Our target was a DUF192 domain-containing protein from the archaeal order Haloferacales. The site of interest combined an exposed strand, a neighboring helix and several loops, and it offered both greasy patches and positively charged side chains.

The target sequence: MRRRQLMATLACGLPVVLAGCQTDSSTDDDVANETNDSSEFAAAKQSTIEDLDPEWPTGPYASYETTPVVVRGDDGELRGAVLAAVADTGSKKRLGLSAAESMPADGGMLFPYDEVREHTYIMPNMSFGLDIIFADADGVITEIHNAPEPGPDESGANQQYTGRGQYVFEVNYKWTATNNVSVGDRLIFER

The starting design, a minibinder of 65 residues: MPVIKILKDEDGRYYYKKDGELIELEEDEEKERFSGKDKNGKLVIEAERFSDDDDYAMVTPLILQ

Computed backbone of the complex, before any changes:
Amino acid sequence: MRRRQLMATLACGLPVVLAGCQTDSSTDDDVANETNDSSEFAAAKQSTIEDLDPEWPTGPYASYETTPVVVRGDDGELRGAVLAAVADTGSKKRLGLSAAESMPADGGMLFPYDEVREHTYIMPNMSFGLDIIFADADGVITEIHNAPEPGPDESGANQQYTGRGQYVFEVNYKWTATNNVSVGDRLIFER
Amino acid sequence: MPVIKILKDEDGRYYYKKDGELIELEEDEEKERFSGKDKNGKLVIEAERFSDDDDYAMVTPLILQ
């Protein structure tokens, strides 16, 4: 009976393809592979909200409220997701990520404001690099900066990154490049 | 970490610029914090000194309205 070959048409696998079952969602893993041969194995799998399980936030951040933040392209395609600690007070914003020695690949921090403003963000006492993302009231990304870790002889205070937004969103250095995130993409999170 | 540039005049007074208007800031007794109110008396900014230069200072906001 040839009608049972429906699983072949459902080879578009879920993320469960890593669970040893080739499902229909495997096309999500293959999208980044169209460029070259090594991309099938080097392509980072995009975390979805259901798969977000970082050890984050921890330590000084353990009591922070959290929200998953999904990034979608202007075409509606999923780019990536992190679990963000929410820095919703001035004191939390001042601390930023400077009390962390590192952050998991799917961790982040969201800095919400009451209205769209011009912001300047700096990197004092940071132990790792960040992408600093600015987004407007609708969550549309207006600016992305790749902010490297301050050097051993450098004040991170001289690393000044400006953008206009209602939200500032910090993720690991080059996370946006890895996930093909660009200005005009949208941050999606519960508001 | 967010920072805001505040202006410093030749008399050592500090100002926060909002919507084209200058709001004169008050320093606390220990010269560690600044606060500024709009013309209606509503608190617009409360911030801590981060660095100070001849013509400006950088502050870290605690309240920004």

All structures and binding outcomes here were computed, not measured. Positions up to 65 will refer to the binder, and higher numbers to the target.

At the start, the binder's M1 and V3 made backbone hydrogen bonds with the target's I122 and T120, while P2 rested against K93 and Y121. Binder E48 formed a salt bridge with R94, T60 leaned on the same arginine, and F50 lay against I122 and A157. K18, L64 and Q65 sat near the target's R117. Each step mutated the best design so far, the incumbent.

Step one, K18R+D53N, gave a better predicted binder. In the binder's third strand, R18 stayed near the like-charged R117 of the target but now packed against it, as the flat ends of two arginines can. In a loop, D53 had lacked a steady partner, whereas N53 hydrogen-bonded to the target's N158. The pose changed too, so neither mutation could claim the credit alone. Both were carried forward.

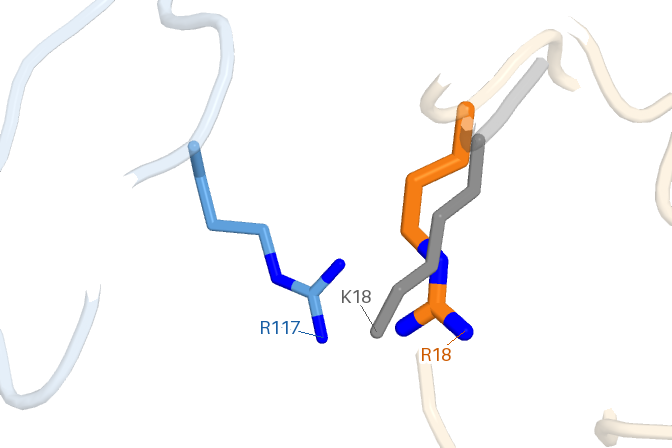
K18R near target R117, with the old binder laid onto the new pose, the old side chain in gray, the new in orange and the target's in blue. These views use one predicted model apiece and draw its polar contacts as dashes; only those that persist from model to model count as bonds in the text.

In step two, F50L ranked lower and was dropped. The loop phenylalanine had covered the target's I122 and A157, but leucine only grazed I122, and the binder adopted a different pose. In this background, the broader ring probably helped to seat the loop.

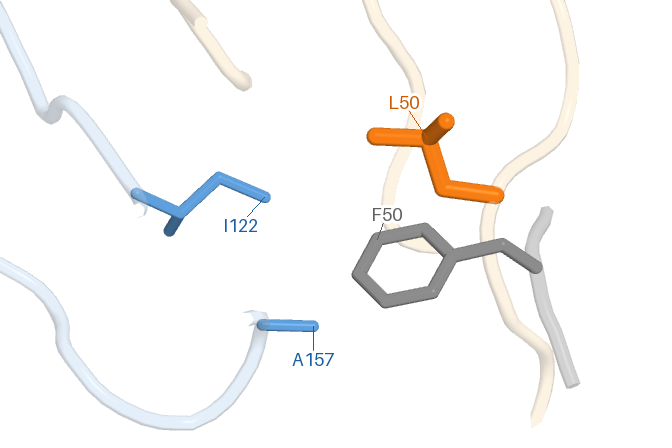
F50L with target I122 and A157.

I63Y, in step three, was predicted to be helpful and joined the incumbent. Neither residue at this position in the binder's tail touched the target steadily. Elsewhere, F50 gained contact with the target's P124, N53 hydrogen-bonded to the backbone of A157, and Q65 paired backbones with D114. The benefit seemed indirect, though the contacts did not reveal how tyrosine produced it.

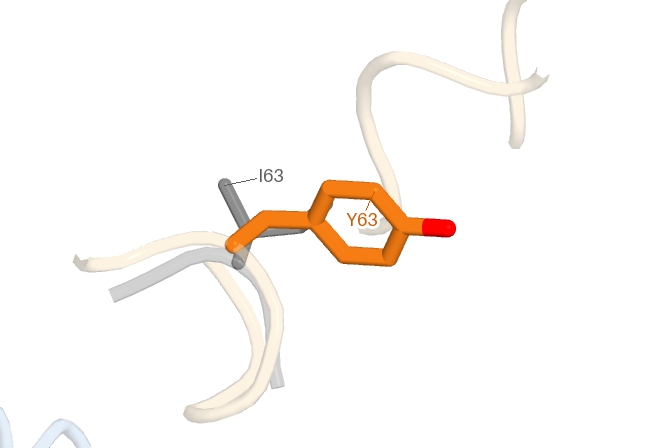
I63Y, with no target residue close enough to be drawn.

Step four tried R18M+T60E, which ranked far lower. Methionine gave up the contact with target R117, while E60 settled against R94, which threonine by now only brushed. The pose shifted and M1 gained contact with R94, but binder D19 lost its salt bridges to R117 and R164, and N53 lost its bond to A157. Removing a positive charge and adding a negative one might look sensible beside these arginines, yet the surrounding polar network apparently mattered more.

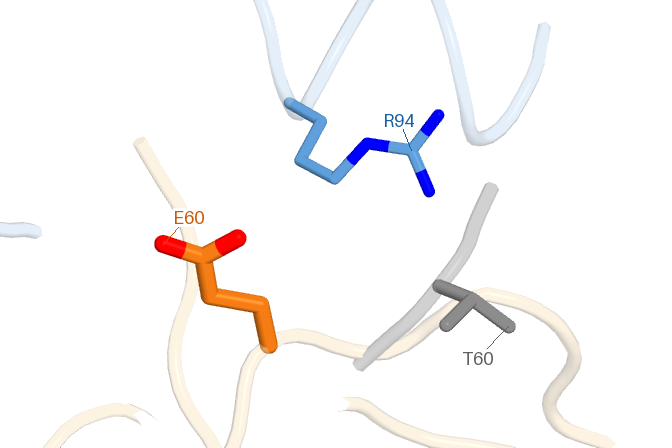
T60E with target R94, the old binder laid onto the new pose.

With R18Y+E48L, step five produced a far poorer predicted binder. R18 had lain against the target's R117, and E48, in the sixth strand, had paired with R94. The mutant could not be placed reliably, so its contacts were unknown. Leucine cannot form a salt bridge, a plausible cost, but the two mutations could not be separated.

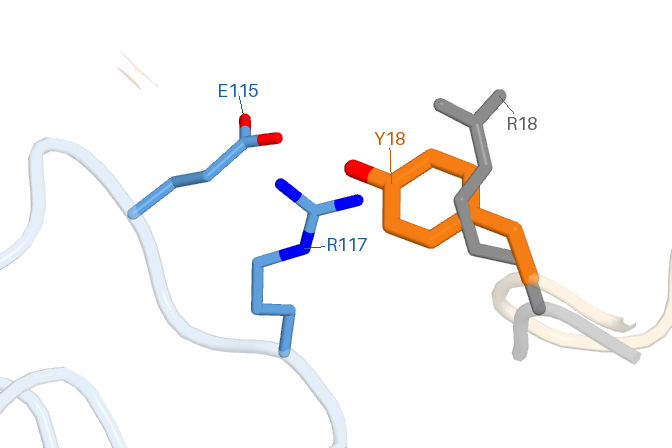
R18Y with target E115 and R117.

Step six, the reversal R18K, was predicted to destabilize the complex. Lysine made no lasting contact where arginine had met the target's R117, and the neighboring D19 lost its bridge to that residue. Because the charge was unchanged, this single mutation suggested that arginine's shape mattered, perhaps by holding R117 within reach of D19. R18 stayed.

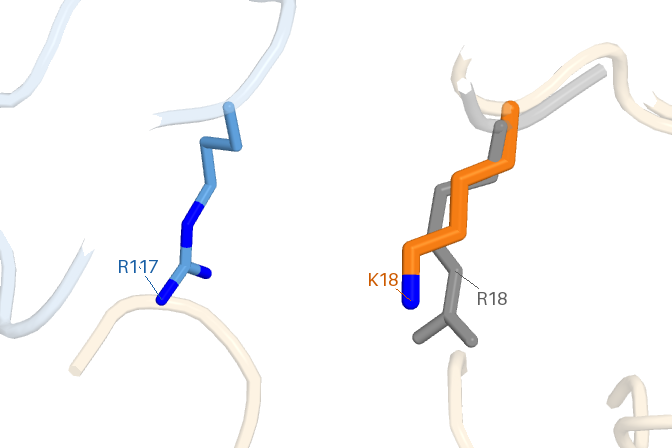
R18K with target R117.

Next came L64M, and step seven was predicted to be very harmful. In the incumbent, L64 nestled against the target helix at G90, K93 and R94, with a backbone hydrogen bond to K93. Methionine kept those neighbors but lost the bond. M1 gained contact with R94, while F50 left P124. Branched leucine may have positioned the tail more precisely than flexible methionine could.

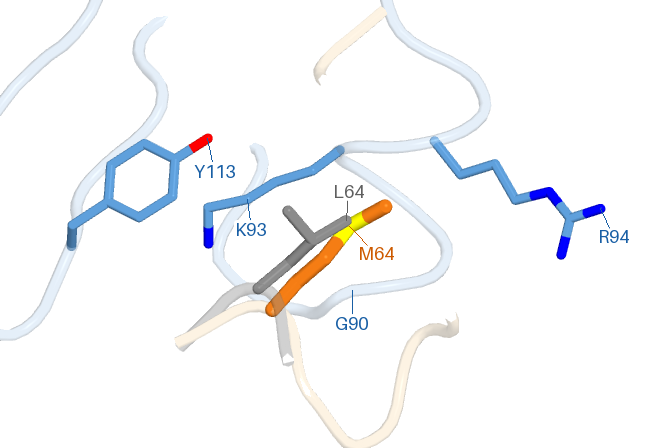
L64M with target G90, K93, R94 and Y113.

Step eight combined V3L+P61M and ranked far below the incumbent. V3 had paired backbones with the target's T120 and packed against T120 and I122, while P61 had rested on G90, S91 and R94. No trustworthy pose emerged for the mutant. Valine favors strands and proline stiffens loops, so either loss could have contributed.

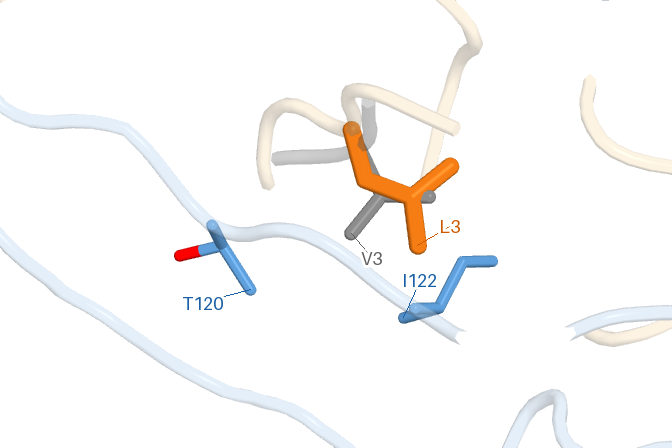
V3L with target T120 and I122.

In step nine, P61A+Q65N was predicted to destabilize the complex greatly. Alanine lost proline's hold on the target helix, and N65 lost the backbone bond to D114. Binder M1 and M58 now leaned on R94, and L62 on Y113, but the bridges from D19 to R117 and from E48 to R94 disappeared, along with F50's contact with P124. The tail seemed to have rearranged at the expense of the wider interface.

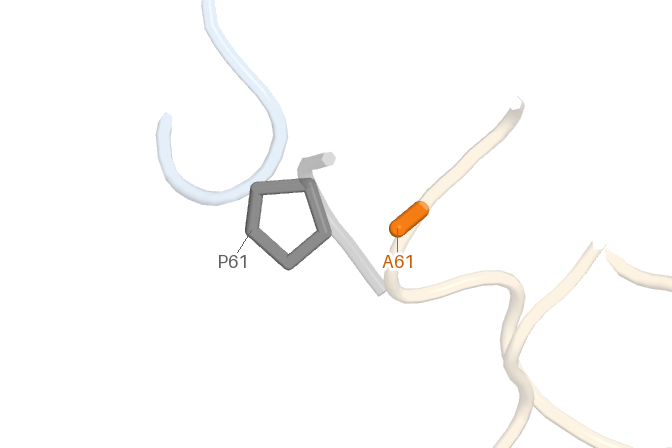
P61A, the old binder laid onto the new pose, with no target residue close enough to be drawn.

N53S+L64W, step ten, made a much poorer predicted binder. Serine kept neither of asparagine's hydrogen bonds to the target's A157 and N158. Tryptophan still touched G90 and K93, but lost leucine's contact with R94 and its backbone bond to K93. Again M1 reached R94 and F50 left P124. Serine may have been too short, tryptophan too bulky, or both.

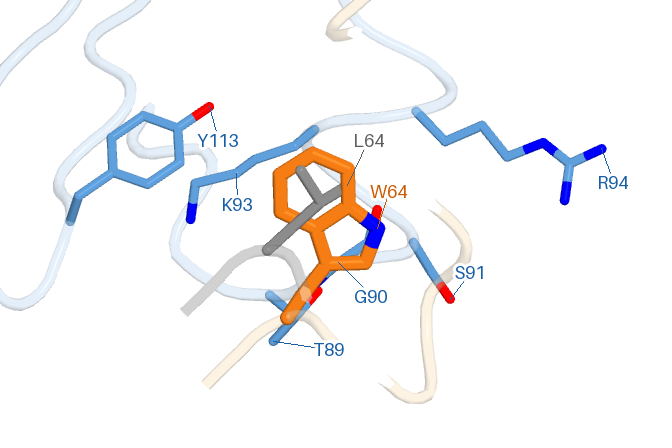
L64W with target residues including G90, K93, R94 and Y113.

Step eleven introduced T60L+L64F, and the pair ranked far lower. L60 packed more fully against the target's R94 than threonine had, and M1 joined it there. However, F64 had no steady contact with the target, and the bonds from N53 to A157 and from Q65 to D114 were lost. Extra packing around R94 apparently could not make up for a displaced tail.

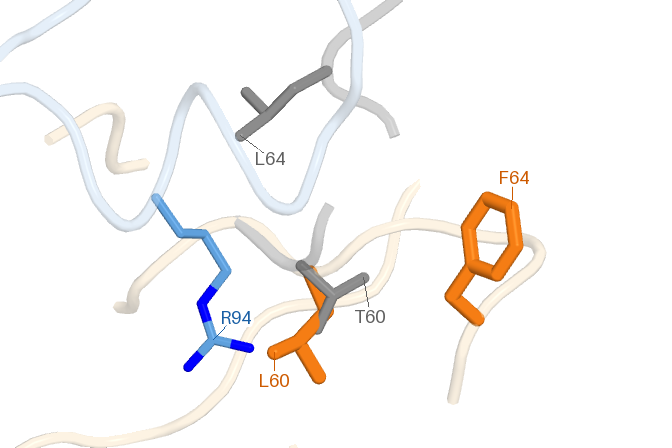
T60L+L64F with target R94, the old binder laid onto the new pose.

Step twelve introduced F50L+M58A, which was predicted to stabilize the complex and became the incumbent. Where phenylalanine had touched the target's I122, P124 and A157, leucine kept only I122. In the seventh strand, A58 skimmed R94 just as methionine had. M1 gained contact with R94, but so it had in several rejected designs, and the contacts did not really explain the result. Remember that F50L alone had ranked lower before I63Y arrived. Its effect may have depended on the background, or M58A may have outweighed its cost.

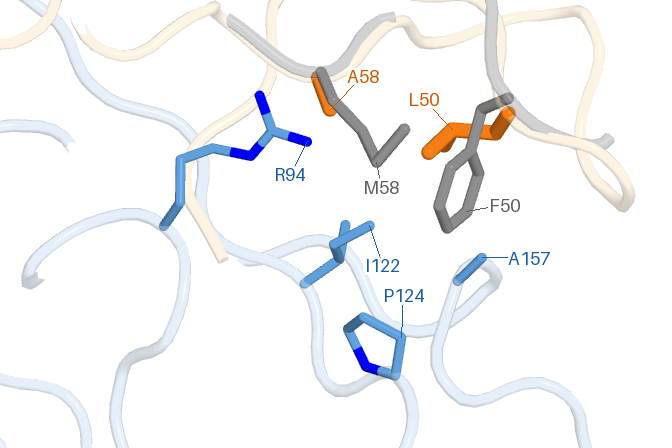
F50L+M58A with target R94, I122, P124 and A157.

For step thirteen, M1Q+D19N was predicted to be very harmful. Glutamine preserved the backbone bond to the target's I122 and the contact with P124, but lost methionine's packing against R94 and I122. Neutral N19 gave up the bridges to R117 and R164, and R18 parted from R117 as well. Hydrophobic packing and charge pairing were lost together, so their shares of the damage remained unknown.

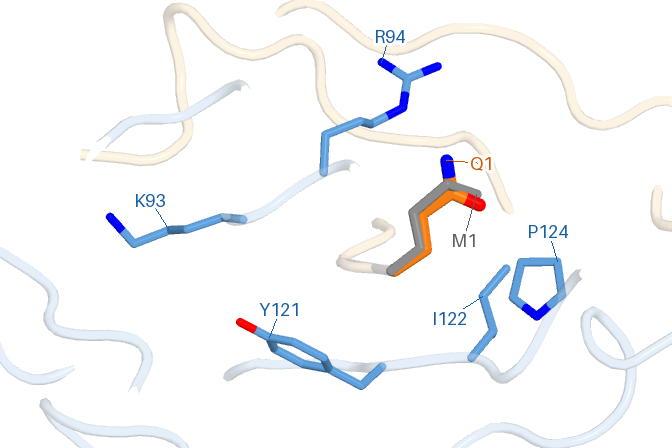
M1Q with target K93, R94, Y121, I122 and P124.

The single mutation Y56M, in step fourteen, yielded a far poorer predicted binder. From the seventh strand, tyrosine had spanned the target's T120 and Q160. Methionine retained Q160 but traded T120 for I122. A broad, rigid ring with a polar tip probably suited those polar residues better than a flexible, greasy chain.

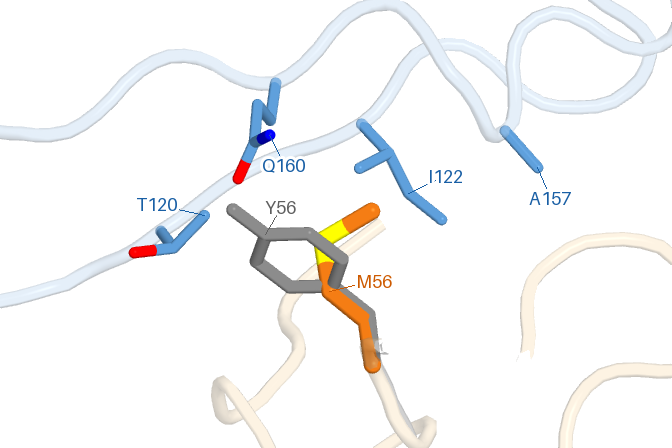
Y56M with target T120, I122, A157 and Q160.

Step fifteen, L50I+Y56P, ranked far lower. Isoleucine still met the target's I122, but proline kept none of tyrosine's contacts. The pose shifted, bringing T60 onto R94 while R18 and D19 both lost R117. Proline lacks a backbone hydrogen-bond donor and fits strands poorly, making it the likelier culprit, although L50I was not tested alone.

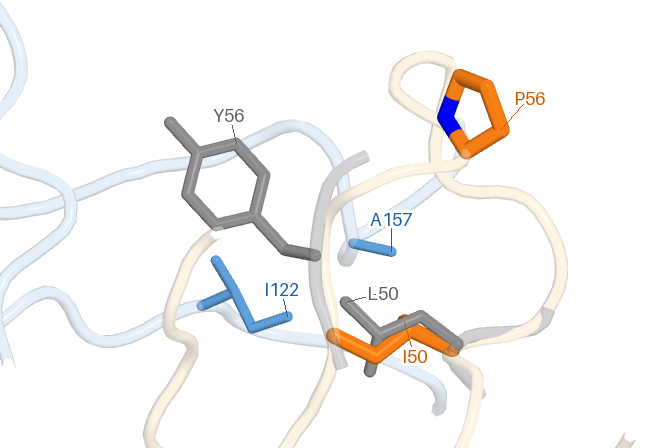
L50I+Y56P with target I122 and A157, the old binder laid onto the new pose.

In step sixteen, V3W was predicted to destabilize the complex severely. Tryptophan kept valine's backbone bond to the target's T120 and its packing against T120 and I122, and even reached Q160. But the pose shifted, and the binder lost the hydrogen bonds from D52 to S155 and from N53 to A157 and N158. The large ring may have wedged that loop away from the target.

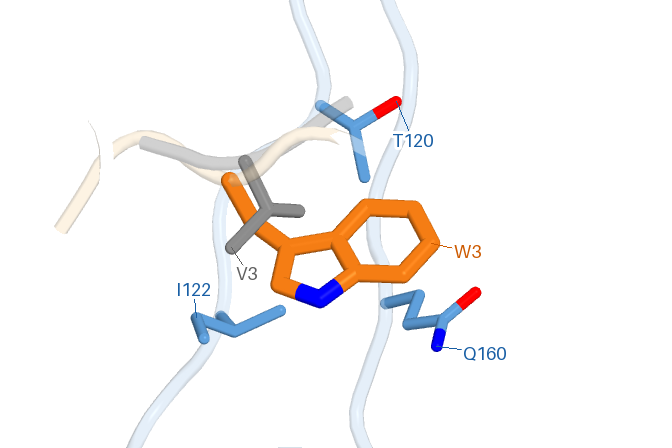
V3W with target T120, I122 and Q160.

The best design overall was therefore the incumbent from step twelve, carrying K18R+F50L+D53N+M58A+I63Y. It ranked far higher than the start, and its interface was predicted with confidence.

Its sequence: MPVIKILKDEDGRYYYKRDGELIELEEDEEKERFSGKDKNGKLVIEAERLSDNDDYAAVTPLYLQ

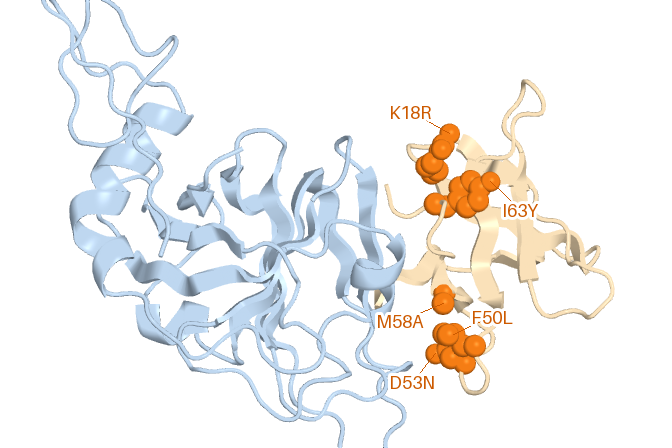
The whole final complex, with the target in pale blue, the binder in pale orange and the side chains that differ from the start as orange spheres.

So what did this target want? The predictions favored a binder strand paired with the target's backbone at T120 and I122, carrying a hydrophobic M1, then P2 and a compact V3. Nearby, they favored an aromatic Y56 across T120 and Q160, and a hydrophobic residue at position 50 against I122, with its best size possibly depending on context. Against the target helix, the preferred tail had a rigid P61 and a branched L64, with the backbone of Q65 reaching D114. Tyrosine at position 63 was favored without any steady contact.

Around that core, the predictions favored acidic side chains facing the target's arginines, with D19 at R117 and R164, and E48 at R94. They preferred arginine to lysine at position 18, and the best design used polar D52 and N53 to hydrogen-bond to the loop from S155 to N158. The evidence was most direct at positions 3, 18, 56, 63 and 64, where single mutations isolated the effect. The predictions argued against great bulk at position 3, against replacing Y56 or L64, and against removing R18 merely because it faced a like charge. Above all, they disfavored gaining a local contact at the cost of hydrogen bonds and salt bridges elsewhere.